Client: Which surface of the target does our binder cover? The target is the phospholipase A2 inhibitor and Ly6/PLAUR domain-containing protein-like isoform X1 from Alosa alosa, perhaps one domain of it, and the binder is a 76-residue minibinder. The sequences are:

Target: MELRMRFVLAMTLISKGLALSCYANQGKPSLGEVKECSKDMVCITQTTGLYFVDNPNSEHVWRDCGPKIVSCVPWSWSNGMRTVTGNTSCCETELCNNKNDSLPAKIPLGDPNGRKCYTCVEKGCTSQMECFADQTHCLTVDNQKGCATESACNLLSAQSFAKMSCCNSTDLCNSVNDITQNLLPLILMSLGLISYLF
Starting binder: DEDDDEREERLRRQARKAVPIMSQLVGVDDDEEEREEAVEALVEFAKRKNVELNPVQVAGFAFALEDELERVRRRR

The two are predicted to dock like this:
């Protein structure tokens, strides 16, 4: 009995050294409970905020185990009417997601940054918006379009979720999702040129 | 190997983790009935789109998921 208890304690300590433990708050405004993570997970704190032009912010702090992601940094994107911002912090030591100090920066007002993107404030998603701060990419997520930081693009693309695309090749690069619509004018011009010369 | 019932149960577990994040961002009330409505809406979205509900990414998809919640509420 005594030897079995010492063996169990040793195996428990070895398991803690091999398995990372994190706080998991299940959306509550507290650190939450201690949770042992699956293999290859890290501790995550994600602080998010939603902005309206005339409304106050809402903030949420989420803590859990999560997969390693390529972008544990501040991120944001704007759909032409509202902006969601976040700060996804990752750490790999025992119970390291114990802080509340990573609030996302609000998008500063001021001059546009020079990027323009489509938005879906009007039917057909043909409205345009100017981007601000470090939102240098154009994003499409399902039926929504707007301006996004590169980090938001990386976060959203880290796992397959819904129809999502991100680009910064040109202004307004987040056009309609149907590739045939994007190619149709070029095909028609080519056919027109062939018909004219033939 | 996962059948439809097993996948739906997994999606429900994912959705329950995602709802607290959504409730603060898109205005799901704190009562149990609205939380379960939101869980069902997220599961239906994930099934229809054949996607997973990753709690880390859910805040980034807030606007698309809000649209889905509205669609479900209009059908009821």
């Amino acid at each position: 009995m005594e030897l079995r208890m010492r063996f169990v304690l040793a195996m428990t300590l070895i398991s803690k050294g091999l398995a990372l433990s994190c706080y998991a708050n299940q959306g509550k405004p507290s650190l939450g409970e201690v949770k042992e993570c699956s293999k290859d997970m890290v501790c995550i704190t994600q602080t998010t905020g939603l902005y309206f032009v005339d409304n106050p912010n809402s903030e949420h702090v989420w803590r859990d185990c999560g997969p390693k992601i390529v972008s544990c940094v501040p991120w944001s994107w704007s759909n032409g009417m509202r902006t969601v911002t976040g700060n996804t912090s990752c750490c790999e030591t025992e119970l390291c997601n114990n802080k509340n100090d990573s609030l996302p920066a609000k998008i500063p007002l001021g001059d546009p940054n020079g990027r323009k993107c489509y938005t879906c404030v009007e039917k057909g998603c043909t409205s345009q918006m100017e981007c601000f701060a470090d939102q240098t990419h154009c994003l499409t997520v399902d039926n929504q379009k707007g301006c996004a930081t590169e980090s938001a693009c990386n976060l959203l693309s880290a796992q397959s979720f819904a129809k999502m695309s991100c680009c910064n090749s040109t202004d307004l690069c987040n056009s309609v999702n149907d590739i045939t619509q994007n190619l149709l004018p070029l095909i028609l011009m080519s056919l027109g040129l062939i018909s004219y010369l033939f | 190997d996962e059948d439809d019932d097993e996948r739906e149960e997994r999606l429900r577990r994912q959705a329950r983790k995602a709802v607290p994040i959504m409730s603060q961002l898109v205005g799901v009330d704190d009562d149990e009935e609205e939380r379960e409505e939101a869980v069902e809406a997220l599961v239906e979205f994930a099934k229809r789109k054949n996607v997973e509900l990753n709690p880390v990414q859910v805040a980034g998809f807030a606007f698309a998921l809000e649209d889905e919640l509205e669609r479900v509420r209009r059908r009821r």

Consultant: It covers a largely greasy, aromatic face. The target's strands supply L50, H60, W62, W75 and W77, a helix adds L155 and L156, and a loop adds F161. Charged and polar residues, among them R82, D142 and Q144, lie around them. The binder's third helix carries much of the contact, with F61 and F63 prominent. Structures and outcomes here are all computed, not measured: a calculation judges whether each mutation strengthens, weakens or preserves binding.

Client: The starting design is the current lead. In the loop before helix 3, Q57 uses its side chain to hydrogen-bond the target's L155 backbone and also rests on Q159. In helix 3, A59 sits against the target's T48 and W75. If we make Q57A/A59T, do we lose affinity?

Consultant: Yes, affinity is predicted to fall, so the lead stays. A57 now leans on the target's F161, while T59 keeps both of its neighbors. The lost Q57 hydrogen bond may contribute, but the two mutations are not separated.

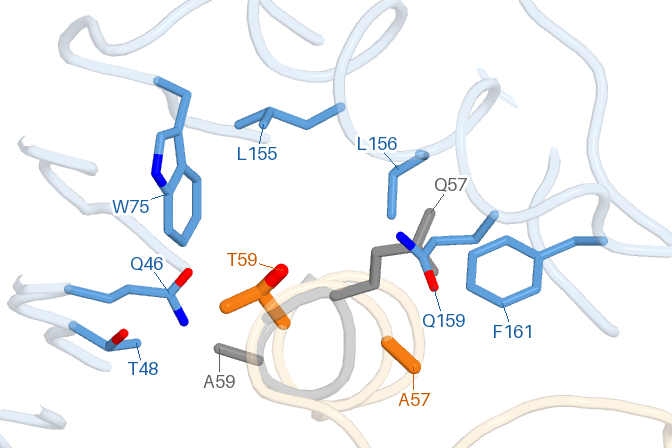
Q57A/A59T, with the old side chains in gray, the new ones in orange and target residues including T48, W75, L155, Q159 and F161 in blue. Only one of the repeated predictions is pictured each time, with dashes for its possible hydrogen bonds; some don't hold up in repeat predictions, and the text doesn't count them.

Client: Next is E52Q/L53I/F61L/D67S. E52 and L53, in the loop, have no steady target contact. In helix 3, F61 lies against the target's V141, L156 and F161, and D67 hydrogen-bonds Q144. How does this candidate alter the interaction?

Consultant: The interaction is predicted to be greatly diminished, and the lead is unchanged. The model gives no reliable placement, so there are no new contacts to read. Shrinking an aromatic at F61 and removing a charge at D67 are both plausible causes.

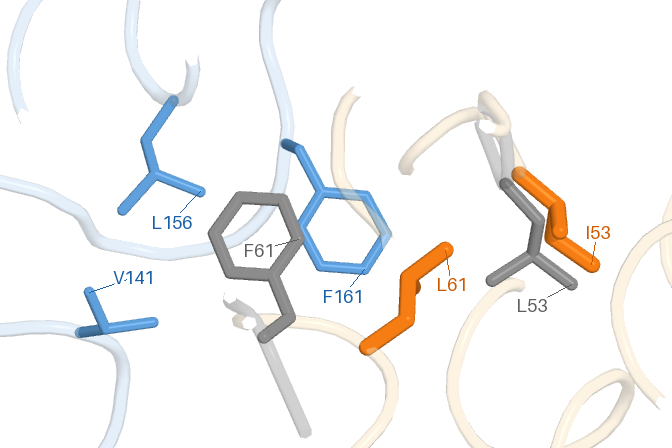
F61L and L53I laid onto the earlier design's pose, with the target's V141, L156 and F161.

Client: Take F63V/E66I, both in helix 3. F63 touches the target's L50, W77, N79, R82, T83, V84 and Q144, and E66 forms a salt bridge with R82. Would the binder bind better or worse?

Consultant: Much worse, by prediction, so we keep the same lead. No dependable pose emerges. The candidate gives up both a large aromatic ring and the negative charge facing R82, and either loss could hurt.

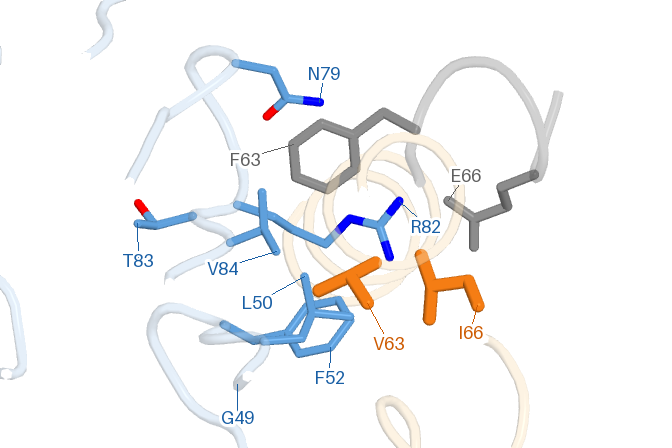
F63V and E66I laid onto the earlier design's pose, with target residues including L50, R82, T83 and V84.

Client: What about L25M/L53Q/F61M? L25, in helix 1, sits on the target's L50. L53 has no steady partner, and F61 still covers V141, L156 and F161. Do we lose affinity?

Consultant: Yes, a large loss is predicted, and the lead stands. The new pose is too uncertain to interpret. Replacing the F61 ring with a flexible chain is one candidate explanation, though L25M could matter too.

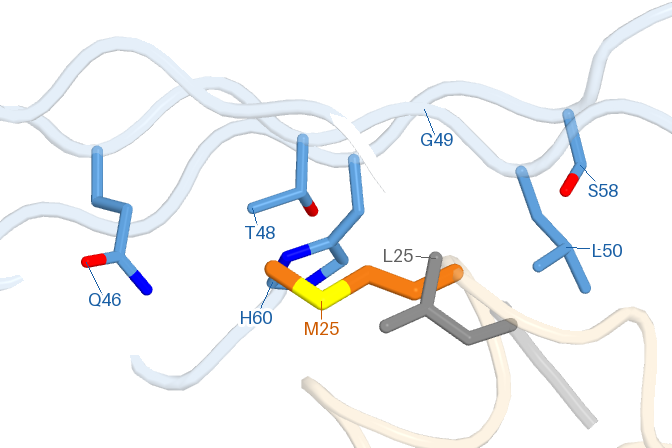
L25M laid onto the earlier design's pose, with target residues including T48, L50, S58 and H60.

Client: Then L25M/V51T/Q57A. L25 rests on the target's L50, the loop residue V51 on F161, and Q57 has its hydrogen bond to the L155 backbone and its contact with Q159. How is the interaction altered?

Consultant: It is predicted to be weakened, and the lead does not change. M25 reaches T48 as well as L50, and T51 stays on F161, but A57 only grazes F161. The clearest loss is again the Q57 side chain's hydrogen bond, which may be part of the reason.

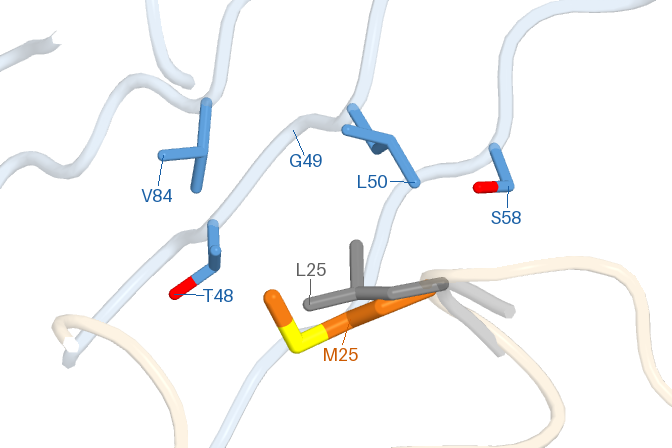
L25M, with target residues including T48, G49, L50 and S58.

Client: Consider V56D/F61Y/F63L. The loop residue V56 hydrogen-bonds the target's Q46 through its own backbone. F61 and F63 hold the hydrophobic contacts already described. Better or worse?

Consultant: Far worse, the prediction says, so the lead remains. The model cannot settle on a pose. An acid in the loop, a hydroxyl on F61 and a smaller side chain at F63 all arrive together, so the blame cannot be divided.

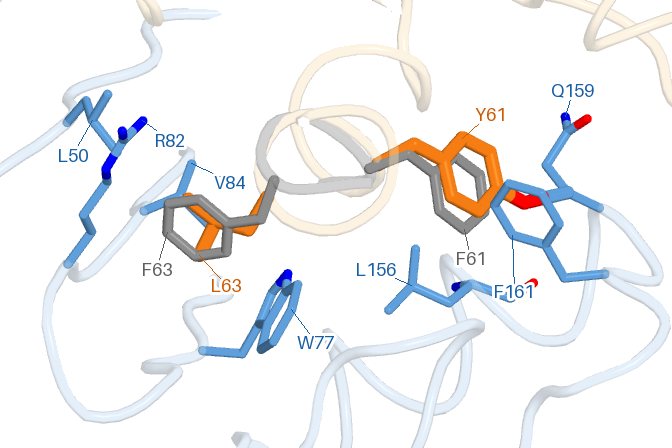
F63L and F61Y, with target residues including L50, W77, L156 and F161.

Client: Now E52Q/P55R/F63Y. E52 has no steady contact, P55 in the loop sits on the target's W62, and F63 fills its place among L50, W77 and V84. Do we lose affinity?

Consultant: Yes, and heavily, according to the prediction. The lead holds. With no trustworthy pose, the contacts cannot explain the result. Adding polarity at F63 or charge at P55 might be responsible.

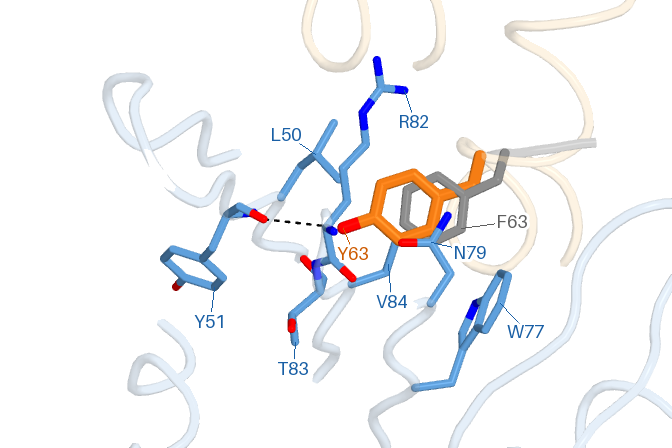
F63Y, with target residues including L50, W77, R82 and V84.

Client: Let's try V56W/G60F. V56 offers the target's Q46 a backbone hydrogen bond, and G60, in helix 3, does the same for W77. How does the pair alter the interaction?

Consultant: It is predicted to be enhanced, and this candidate becomes the current lead. Both backbone bonds survive. W56 now also covers the target's Q46, L155 and Q159, while F60 lies against W75, W77, L139, A152 and L156. Two large aromatics probably bury more of this greasy surface.

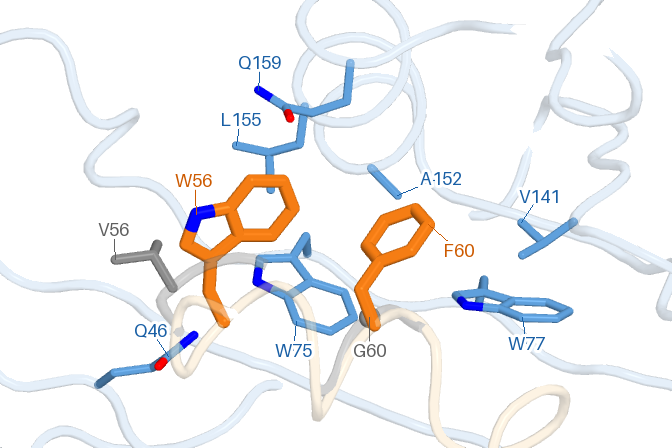
V56W and G60F, with target residues including Q46, W75, W77, A152 and L155.

Client: On that new lead, I propose I21L/Q57S/R71I. I21, in helix 1, touches the target's H60 and W62, Q57 now hydrogen-bonds Q159, and R71 lies only loosely near D142 and N143. Better or worse?

Consultant: Worse, by prediction, so the V56W/G60F design stays in front. L21 keeps both contacts, S57 turns to F161, and I71 finds no steady partner. The whole pose shifts, and the binder's R48 loses its salt bridge with D142. That lost charge pairing may matter, but no single mutation can be blamed.

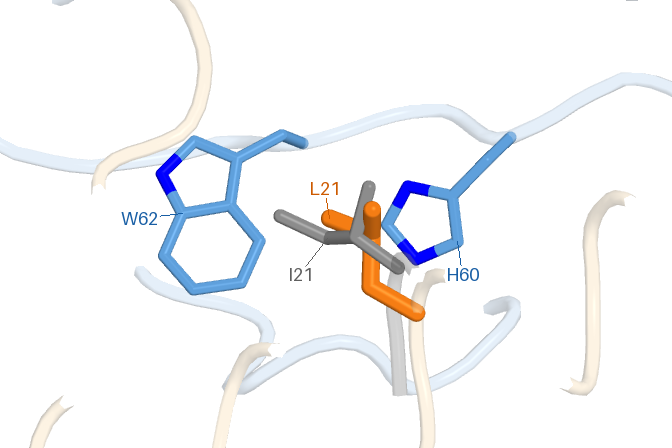
I21L, with the target's H60 and W62.

Client: Next, I21R/E32D/A38L/A64P. I21 is on H60 and W62, E32 and A38 in helix 2 touch nothing on the target, and A64 in helix 3 skims V141, D142 and Q144. Do we lose affinity?

Consultant: No, we are predicted to gain it, and this becomes the current lead. R21 still lies against the target's W62, and P64 makes firmer contact with D142 and Q144. D32 and L38 remain off the target. P64's added contact may help, but the four mutations cannot be told apart.

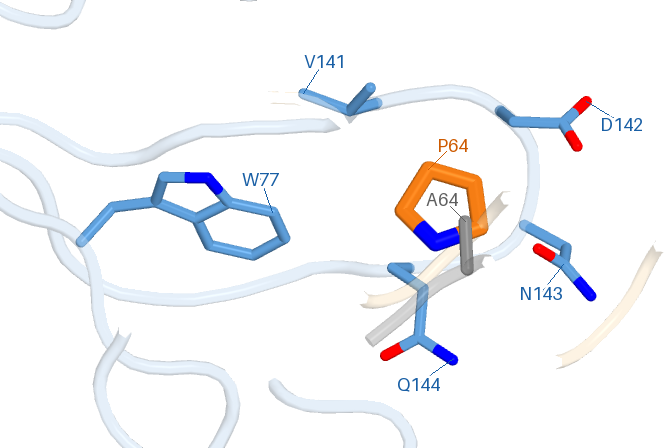
A64P, with target residues including V141, D142 and Q144.

Client: From there, F60L/F63Y/E66Q. F60 covers the target's W75, W77, V141, A152, L155 and L156, F63 keeps its broad contacts, and E66 its salt bridge with R82. How does the interaction change?

Consultant: It is predicted to be severely diminished, and the lead is retained. L60 loses W77 and V141. Y63 keeps most of its neighbors and even hydrogen-bonds the backbone of R82, T83 and V84. Q66 merely brushes R82. The smaller side chain at F60 and the lost charge at E66 are likely contributors, and Y63's new bonds do not make up the difference.

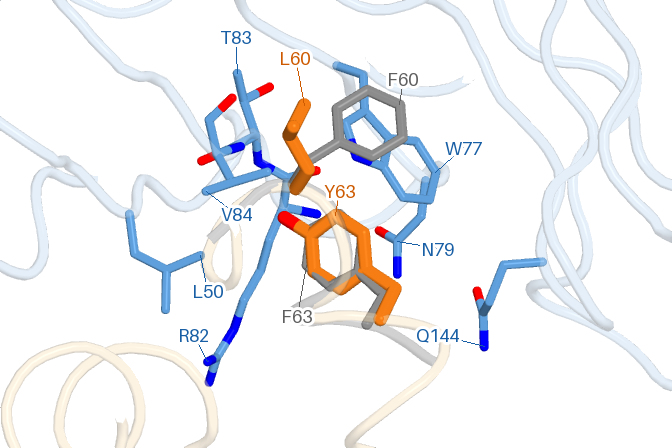
F63Y and F60L, with target residues including L50, W77, R82, T83 and V84.

Client: Then Q24L/F60G/F63K. Q24, in helix 1, hydrogen-bonds and touches the target's H60, while F60 and F63 hold the contacts just listed. Better or worse?

Consultant: Much worse is the prediction, so nothing is carried forward. No credible pose is available. Removing two aromatic rings from a hydrophobic surface probably costs a lot, though Q24L may add to it.

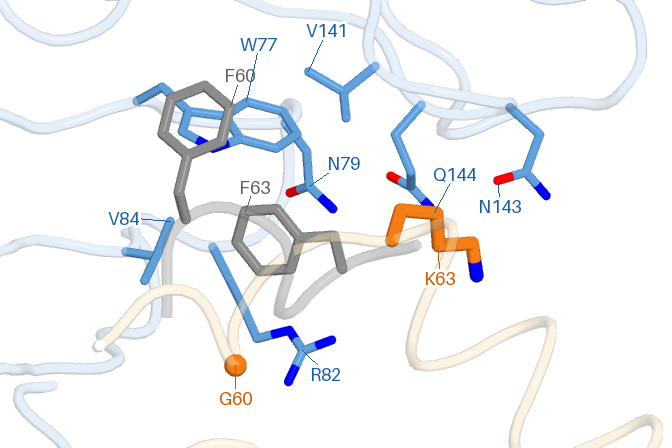
F60G and F63K laid onto the earlier design's pose, with target residues including W77, R82, V84 and Q144.

Client: How about V26L/V39R/Q57V? V26 in helix 1 and V39 in helix 2 have no steady target contact, and Q57 now rests on the target's L155. Do we lose affinity?

Consultant: No, a gain is predicted, and this candidate takes over as the current lead. V57 stays on L155, L26 lightly meets L50, and R39 remains free of the target. A hydrophobic V57 suits L155, but the contacts change too little to explain the gain with confidence.

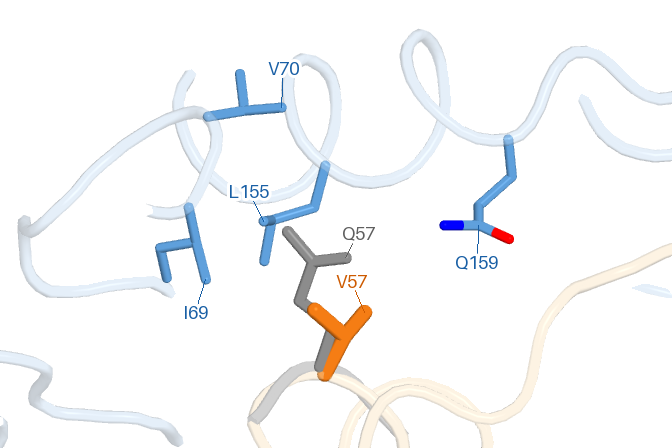
Q57V, with target residues including I69, L155 and Q159.

Client: On this lead, R21V/E66Q. R21 lies against the target's W62, and E66 has its salt bridge with R82. How is the interaction altered?

Consultant: The prediction is a weaker interaction, and the lead stays. V21 still meets W62, but Q66 only skims L50 and R82. Losing the charge pair with R82 is the likelier reason, without ruling out R21V.

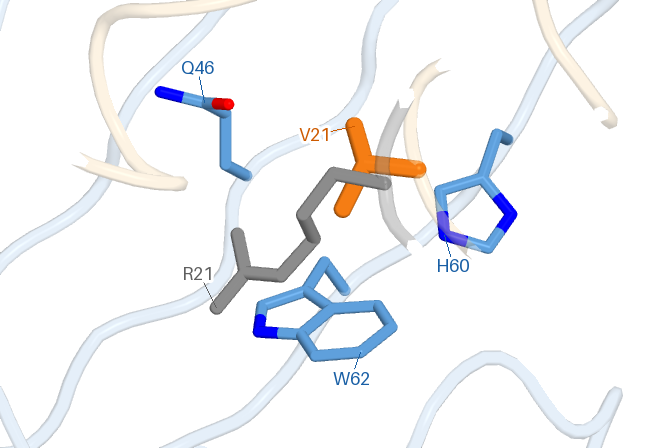
R21V, with the target's Q46, H60 and W62.

Client: And F60Y/F61V? F60 now spans the target's W75, W77, L139, V141, A152, L155 and L156, and F61 sits on V141. Better or worse?

Consultant: Worse, apparently, so the lead is kept. Y60 retains W75, A152, L155 and L156 but loses W77, L139 and V141, while V61 moves to F161. Less hydrophobic contact around F60 is a reasonable explanation, with F61V as a possible partner.

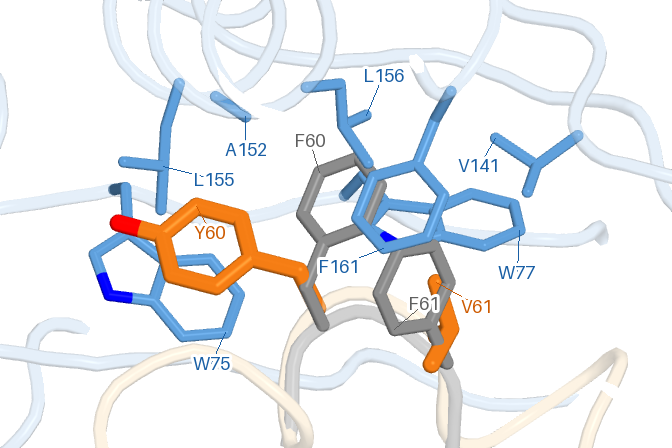
F60Y and F61V, with target residues including W75, W77, V141, L156 and F161.

Client: What of F63E/E66D? F63 is among L50, W77, N79, R82, T83, V84 and Q144, and E66 is paired with R82. Do we lose affinity?

Consultant: Yes, a large drop is predicted, and the lead is unchanged. D66 keeps the salt bridge, but E63 only lightly meets N79, R82 and Q144. That points to F63E, since a charged side chain fits poorly beside L50 and W77.

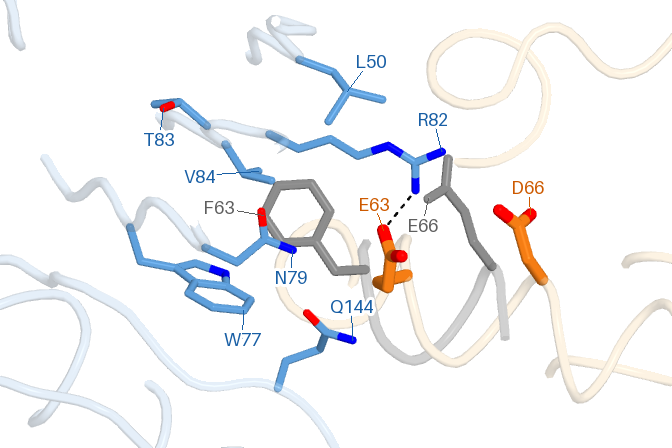
F63E and E66D, with target residues including L50, W77, R82, V84 and Q144.

Client: Which design is best overall, and what does it teach us?

Consultant: The best is the V26L/V39R/Q57V candidate, which also carries V56W/G60F and I21R/E32D/A38L/A64P. It is predicted to bind far better than the starting design.

Final binder: DEDDDEREERLRRQARKAVPRMSQLLGVDDDDEEREELREALVEFAKRKNVELNPWVVAFFAFPLEDELERVRRRR

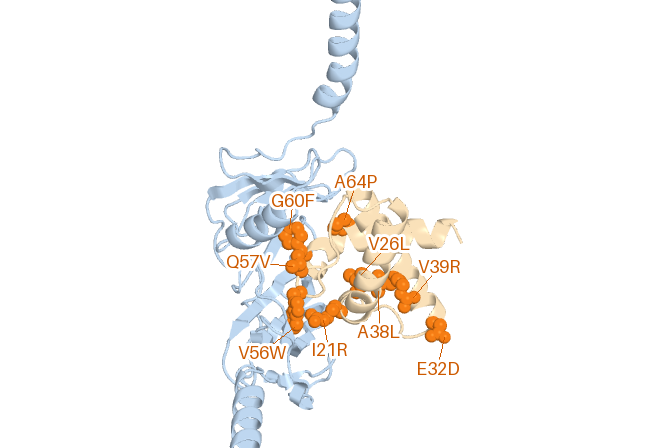
The whole final complex, with the target in pale blue, the binder in pale orange and the side chains that differ from the start as orange spheres.

Client: So what does this target want from a binder?

Consultant: The predictions favor large aromatics along helix 3 and the loop before it. F63 is the firmest case: V, L, Y, K and E all appear only in candidates predicted to be far worse, though always alongside other mutations. F60 should stay a phenylalanine, since L, G and Y each come with a loss. F61 looks similar, with L, M, Y and V all in weaker candidates. W56 arrives with F60, so they share the credit.

Around that core, the predictions favor an acid at position 66 to face the target's R82. Both candidates with E66Q lose, while E66D keeps the salt bridge. Position 57 accepts valine against L155, whereas alanine and serine appear only in losing combinations. At position 21, arginine belongs to a gain, and leucine and valine to losses, but never alone. L25 is best left in place, as methionine appears only in weaker candidates.

What to avoid, then, is shrinking the aromatics, putting polar or charged groups at position 63, or giving up the charge that faces R82. Whether the final design binds at all remains to be tested.